The target is a WYL domain-containing protein from Geomicrobium: MIGYVLQHSLSSGKPVSIIYEAKDGILSQRRVTVRRMDENTALVWCHYKRAVRTLKIANILSAEKQKEYA

The starting binder is an antibody Fv: VH: EVKLVESGEGLVKPGGSLKLSCAASGFTFEKSILSWVRQTPEKRLDWVAYIFPFSSTTYYADTVKGRFTISRDNARNTLYLQMSSLKSEDTAMYYCTRIPLPNQKNKQPVWGTGTTVTVSS VL: DIVMTQSQKFMSTSVGDRVSVTCKASQNIGKRVAWYQQKSGQSPKVVIYSASNRYSGVPDRFTGSGSGTDFTLTISNVQSEDLAEYFCHQRSGHRATFGGGTKLEIK

Predicted structure:
Amino acid sequence: MIGYVLQHSLSSGKPVSIIYEAKDGILSQRRVTVRRMDENTALVWCHYKRAVRTLKIANILSAEKQKEYA
Amino acid sequence: EVKLVESGEGLVKPGGSLKLSCAASGFTFEKSILSWVRQTPEKRLDWVAYIFPFSSTTYYADTVKGRFTISRDNARNTLYLQMSSLKSEDTAMYYCTRIPLPNQKNKQPVWGTGTTVTVSS
Amino acid sequence: DIVMTQSQKFMSTSVGDRVSVTCKASQNIGKRVAWYQQKSGQSPKVVIYSASNRYSGVPDRFTGSGSGTDFTLTISNVQSEDLAEYFCHQRSGHRATFGGGTKLEIK
């Protein structure tokens, strides 16, 4: 579930991967760490851009946790 | 070259089941957004379902939710659509599609050639 | 769901002419519109995304315009190979809808 993955990032501080729909409908894969969130938005650190962004949670179409290496 | 080939066409009675397959090649299958779209005999295009790479997140049109299941087998580069409780309004040509992300090769969306599902008494 | 309406089902034109295919969304969708071309016996192909951007390999005689609720695909200097059905399409989040289509005929 997308919400579960975002909450995991918020509580653990670990990065997660998302697919995000921009305002113009363009999809992108982003690696983010969730800093704060409410019902509708997430304040994230965008690792690729090295910047903080506010994302609409409704526009996050897919999410997964960072892989664990043995 | 990106290639998508659907199979599993059939004539099915209302209430029946059918499974469609889409064989894919020419792109990184497991990292792709994939979908099913259908075209009715009246030429209307209806999206059916999306499957995303992360956690295999799926989305369905309301008209098929609870009856259809989209799935992917990354080892076989194959997308599936399991259809059950079929209705006459499900009669259509079914296309699988790939939606690339901006940073991927072959940035144009690609559609397969289609496979026919007919639901009639 | 967002209804995409193409009020003209058929349009006739001649080689060399300019034709405009219109599409109206039931609510404001910004620029989240794509245009698809489907030639007889073929699967649909996308030609325009984000209302006005051409995909690579699409001739520059195809132009898209509009935002909000009203969208237009314009084909200038129409060629015989442009004989096709044209569909507008939107996706907002995880839901997608298509217009009913406009069949372009060449006189």

The site lies mostly on strands, where nonpolar Ile19, Leu27 and Leu61 meet the VH loops and charged Glu21, Lys23 and Asp24 face VL. Binder residues are prefixed VH or VL and numbered sequentially along each chain; unprefixed residues are the target's. All structures and outcomes here are computed, not measured, and may be mistaken.

The first variant changes VH Phe54 to Ile and VL Ser92 to Glu. The phenylalanine lies against Ser17 through Ile19, Gln29 and Ser62 through Glu64, while the serine grazes Glu21. The prediction is a probably neutral change relative to the template, the best design so far. Isoleucine keeps most of the ring's neighbours and glutamate stays peripheral, which may explain why.

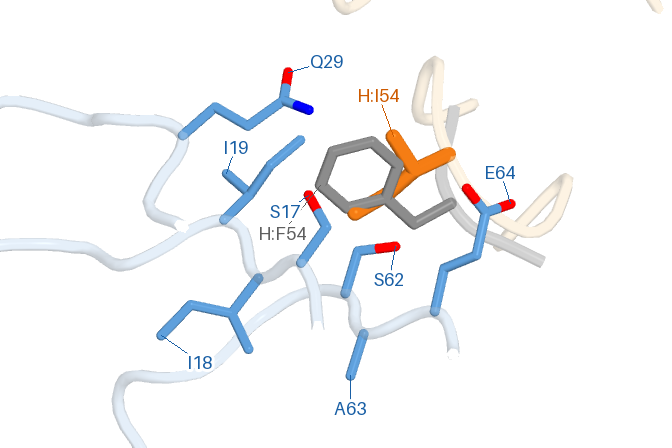
VH Phe54 to Ile near Ile19, Gln29 and Ser62, with the old side chain gray, the new one orange and target residues blue. The close-ups each come from a single predicted structure, whose polar contacts are dashed; the description keeps to bonds found in a majority of the models.

VH Ile33, which rests on Ile19, is changed to Asp. This seems to hurt predicted binding badly. No reliable pose emerges, plausibly because a carboxylate is costly to bury against a hydrocarbon side chain.

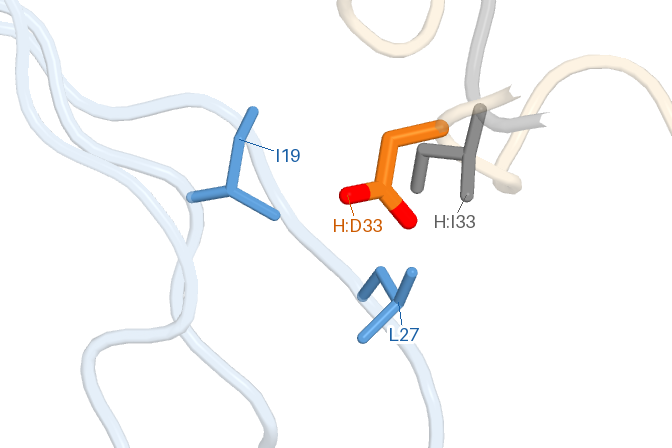
VH Ile33 to Asp, with Ile19 and Leu27.

The next variant combines VH Ile33 to Val, VH Pro102 to Ser and VL His94 to Arg. The old residues touch Ile19, Leu27 and, faintly, Leu61, respectively. Together the substitutions greatly strengthen the modelled interaction, and this variant becomes the template. Serine pairs backbone to backbone with Leu27, arginine bonds to the Ile60 backbone, and VH Asn103 now bonds to that of Gln29; valine makes only slight contact. The added hydrogen bonds probably help, though no substitution can be credited alone.

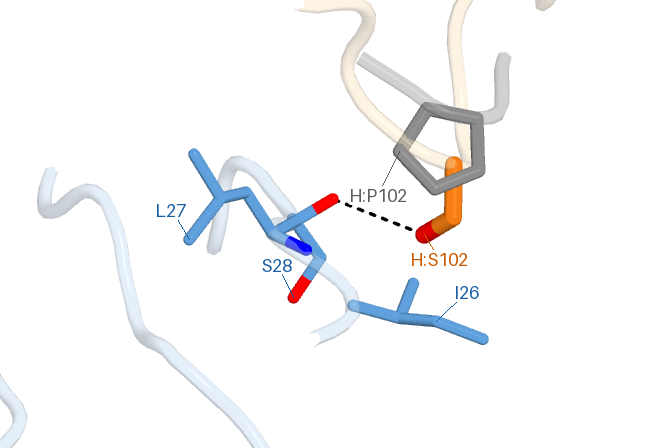
VH Pro102 to Ser, with Ile26, Leu27 and Ser28.

VH Pro53 to Asp and VH Leu101 to Glu are tried with VL Arg91 to Phe. Both VH residues touch Ile19, the leucine also meeting Leu27 and Ser28. The arginine forms a salt bridge with Glu21, bonds to the Gly25 backbone and leans on Leu27. The computed result is probably a far worse binder, with no dependable pose. Charges on the nonpolar patch and the loss of the salt bridge are both plausible causes.

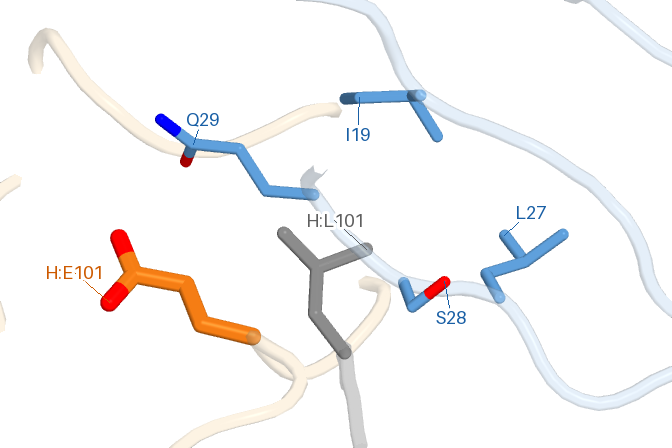
VH Leu101 to Glu, laid onto the earlier pose beside Ile19 and Leu27.

Another variant changes VH Ser55 to Trp, VH Tyr59 to Glu and VL Arg32 to Asp. Serine and tyrosine bond to the backbones of Ala63 and Leu61, and arginine lies along Lys23 through Gly25. Modelled binding seems to suffer greatly. Tryptophan reaches Met1 and Val5, but glutamate finds no stable contact, aspartate only brushes Asp24, and VH Phe54 leaves Ser17 through Ile19. These losses likely outweigh the new packing.

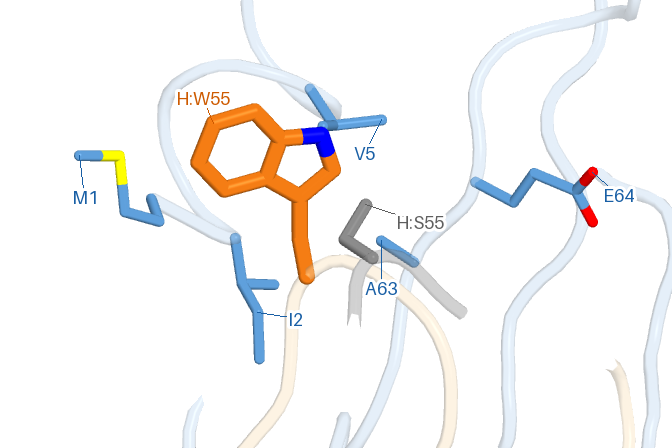
VH Ser55 to Trp, with Met1, Val5 and Ala63.

VH Phe54 to Ser removes the ring spanning Ile19, Gln29 and Ser62. This leaves the predicted interaction about the same. Serine touches only Glu64, bonding to it through its own backbone, while VH Thr57 settles against Ser62. The ring's broad contact is apparently replaceable.

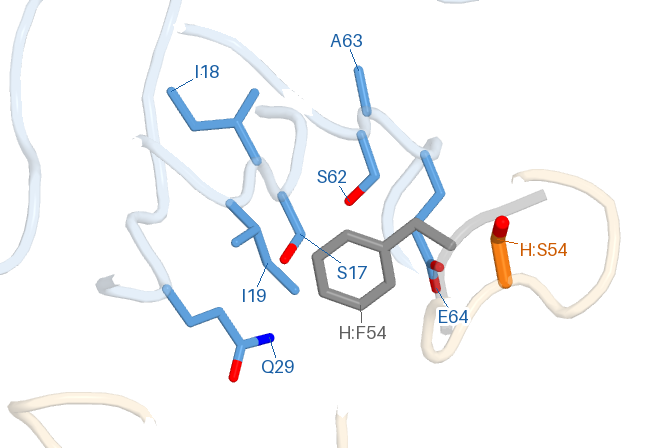
VH Phe54 to Ser, with Ile19, Ser62 and Glu64.

Next come VH Phe52 to Trp, VH Phe54 to Gln and VL Tyr49 to Phe. VH Phe52 covers Ile19, Leu61 and Ser62, VH Phe54 overlaps that footprint, and the framework tyrosine skims Ile26. The variant is predicted to be a much worse binder. Tryptophan adds Leu27, glutamine retains only Glu64, and the new phenylalanine still skims Ile26. Since serine is tolerated at VH 54, tryptophan's bulk is a reasonable but unproven suspect.

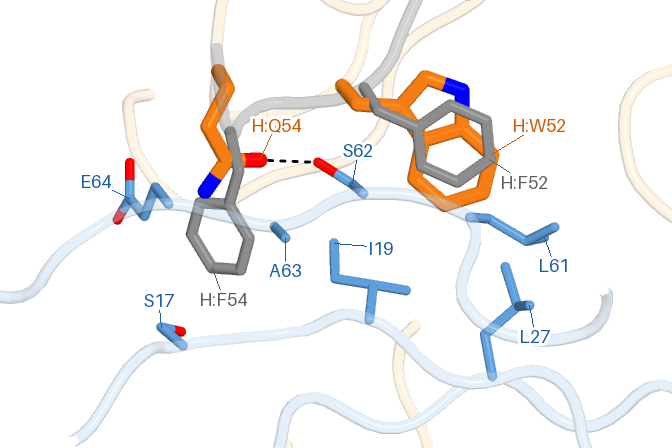
VH Phe54 to Gln and VH Phe52 to Trp, with Ile19, Leu27, Leu61 and Glu64.

VL Lys31, in glancing contact with Asp24, is changed to Ser. This seems not to matter for computed binding. Serine only brushes Lys23 and Asp24, and the lysine's charge presumably contributes little.

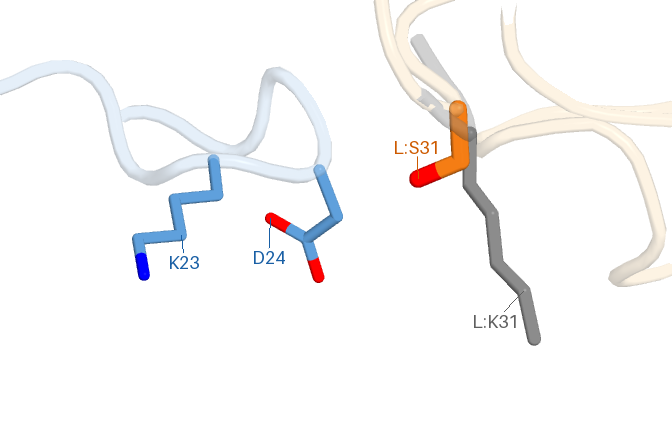
VL Lys31 to Ser, with Lys23 and Asp24.

VH Phe54 to Arg is combined with VH Asn103 to Phe and VL Arg91 to Ile. The old VH residues both touch Gln29, and VL Arg91 pairs with Glu21. The combination sharply weakens the predicted interaction, leaving no trustworthy pose. Isoleucine cannot form the salt bridge, nor phenylalanine a side-chain hydrogen bond, but the causes cannot be separated.

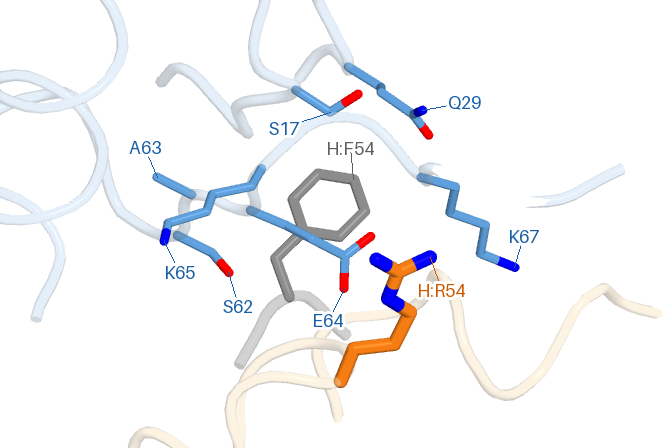
VH Phe54 to Arg, laid onto the earlier pose near Gln29, Glu64 and Lys65.

VH Pro53, which sits against Ile19, is changed to Leu. In the model this is probably neutral. Leucine keeps the nonpolar contact, and a new bond from VH Thr57 to Ser62 may offset those lost from VH Ser102 and VH Asn103.

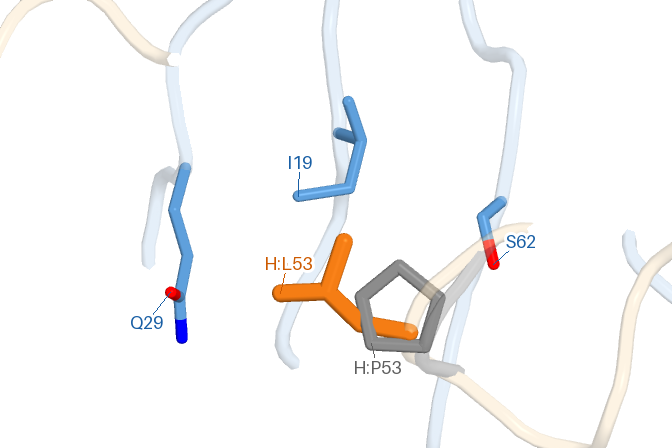
VH Pro53 to Leu, with Ile19, Gln29 and Ser62.

VH Phe54 to Glu and VH Ser55 to Gly replace the ring on Ile19 and the hydroxyl bonded to Ala63. Predicted binding seems unaffected. Glutamate sits near the like-charged Glu64, glycine has no lasting contact, and VH Thr57 meets Ser62. This edge of the site may be open enough to water to tolerate a charge.

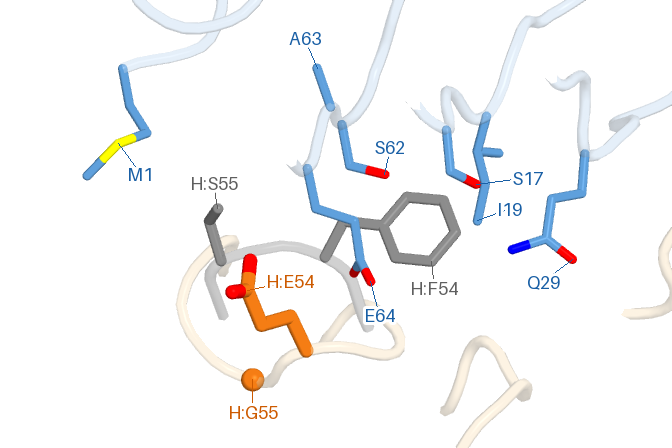
VH Phe54 to Glu and VH Ser55 to Gly, with Ser62, Ala63 and Glu64.

VL Ser92, at the fringe of Glu21, is changed to Arg. The computed interaction stays much as it was. Arginine scarcely reaches Glu21 either, and the tolerance of both charges suggests a peripheral position.

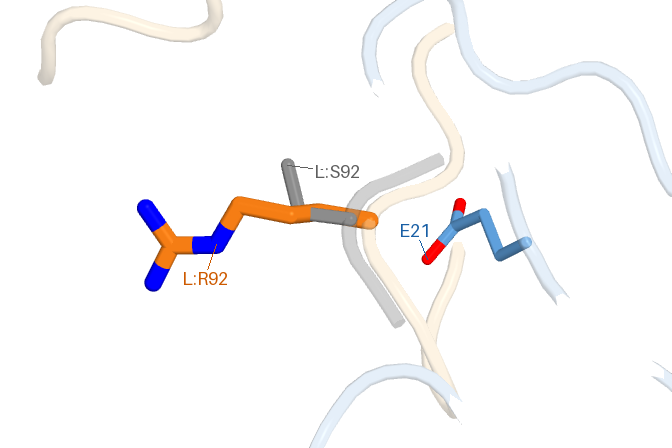
VL Ser92 to Arg, with Glu21.

VH Phe54 to Leu again replaces the ring lying across Ile19, Gln29 and Ser62 through Glu64. The prediction is a probably better binder, which becomes the template. Leucine keeps all the ring's neighbours; its backbone bond to Ser62 is lost, while the VH Ser55 backbone gains one to Glu64. Since isoleucine brought no gain in an earlier pairing, precise shape may matter more than nonpolar character alone.

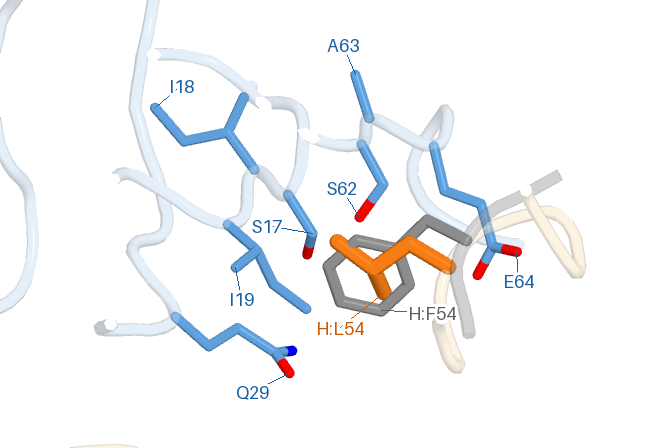
VH Phe54 to Leu, with Ile19, Gln29, Ser62 and Glu64.

VH Leu101 to Val is tried with VL Arg32 to His and VL Arg91 to Trp. The leucine covers Ile19 and Leu27, while the arginines grip the stretch from Glu21 to Gly25. This seems to hurt modelled binding severely. Valine leaves Ile19 for Leu27 through Gln29, histidine touches only Ile26, and tryptophan holds no steady contact. Losing the arginines' polar network is a likely cause.

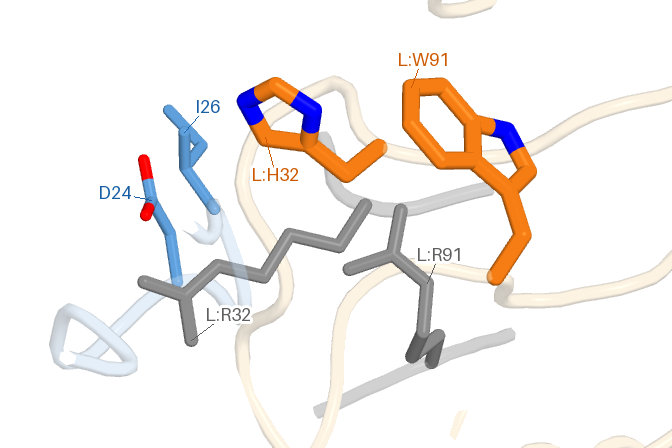
VL Arg32 to His and VL Arg91 to Trp near Asp24 and Ile26, with the old binder laid onto the new pose.

VL Gly30 to Glu is paired with VL Gly93 to Asp. The first glycine has no regular partner, and the second bonds through its backbone to Glu21. The pair strengthens the predicted interaction and joins the template. Glutamate lies against Lys23, VL Lys31 pairs with that residue's backbone, and VL Arg94 reaches Ala58. Aspartate makes no stable contact, and VL Arg32 gives up some of its own. An acid beside Lys23 may be favorable, but neither substitution is tested alone.

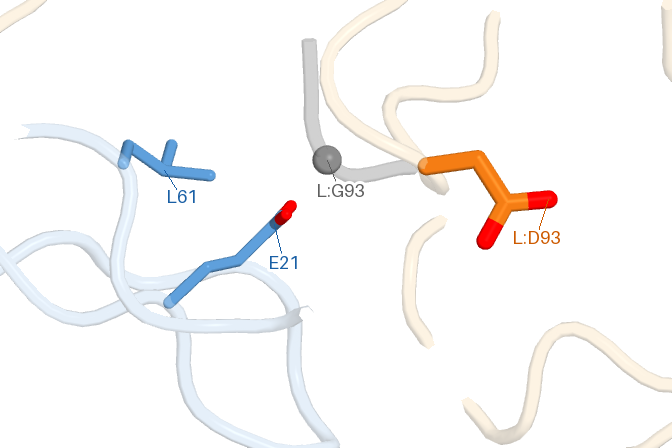
VL Gly93 to Asp, with Glu21 and Leu61.

VH Phe52, seated on Ile19, Leu61 and Ser62, is changed to Tyr. This is expected to be a worse binder. The ring keeps its neighbours and VL Arg94 loses Ala58, so the contacts explain little. The hydroxyl may fit poorly in these largely nonpolar surroundings.

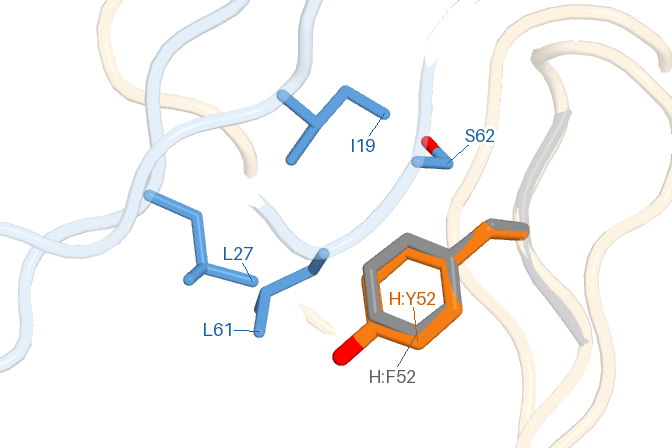
VH Phe52 to Tyr, with Ile19, Leu61 and Ser62.

VH Leu101, which covers Ile19 and Leu27, is changed to Ile. This seems to make no difference to predicted binding. Isoleucine keeps both contacts and adds Ser28, suggesting that either isomer serves.

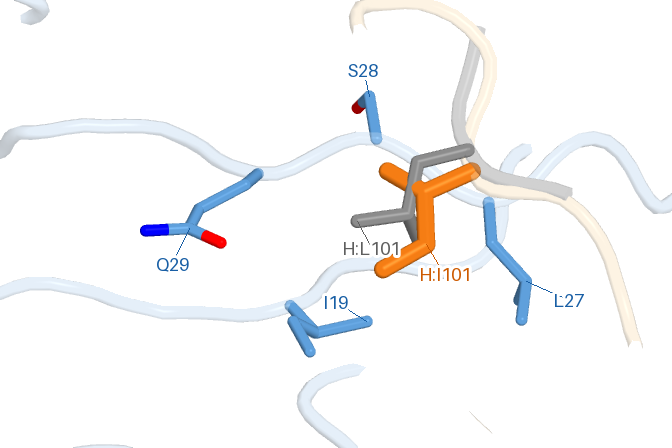
VH Leu101 to Ile, with Ile19, Leu27 and Ser28.

The best design overall carries VH Val33, VH Leu54, VH Ser102, VL Glu30, VL Asp93 and VL Arg94, and is predicted to bind far better than the start: VH: EVKLVESGEGLVKPGGSLKLSCAASGFTFEKSVLSWVRQTPEKRLDWVAYIFPLSSTTYYADTVKGRFTISRDNARNTLYLQMSSLKSEDTAMYYCTRIPLSNQKNKQPVWGTGTTVTVSS VL: DIVMTQSQKFMSTSVGDRVSVTCKASQNIEKRVAWYQQKSGQSPKVVIYSASNRYSGVPDRFTGSGSGTDFTLTISNVQSEDLAEYFCHQRSDRRATFGGGTKLEIK

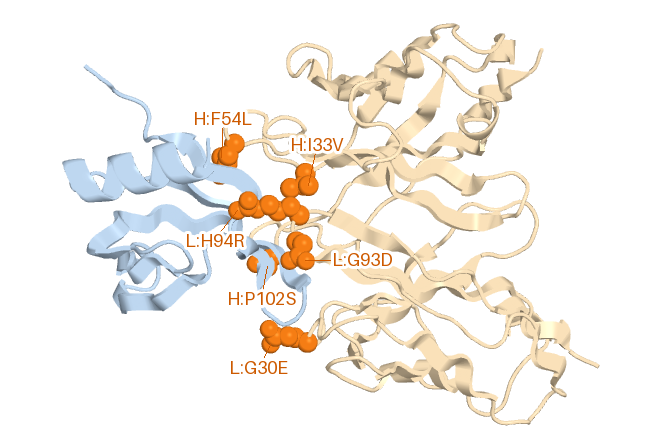
The final complex, with the target pale blue, the binder pale orange and side chains that differ from the start as orange spheres.

The predictions favor nonpolar cover for Ile19, Leu27 and Leu61, with phenylalanine at VH 52, leucine or isoleucine at VH 101, and leucine at the otherwise permissive VH 54. Around this core they favor hydrogen bonds to the target backbone, as made by VH Tyr59, VH Ser102 and VL Arg94. On the charged side, the favored arrangement puts VL Arg91 on Glu21, VL Arg32 along the adjoining loop and VL Glu30 beside Lys23. Aspartate at VH 33 and larger rings at VH 52 are best avoided. So is replacing VL Arg32 or VL Arg91, although that evidence comes only from combined substitutions.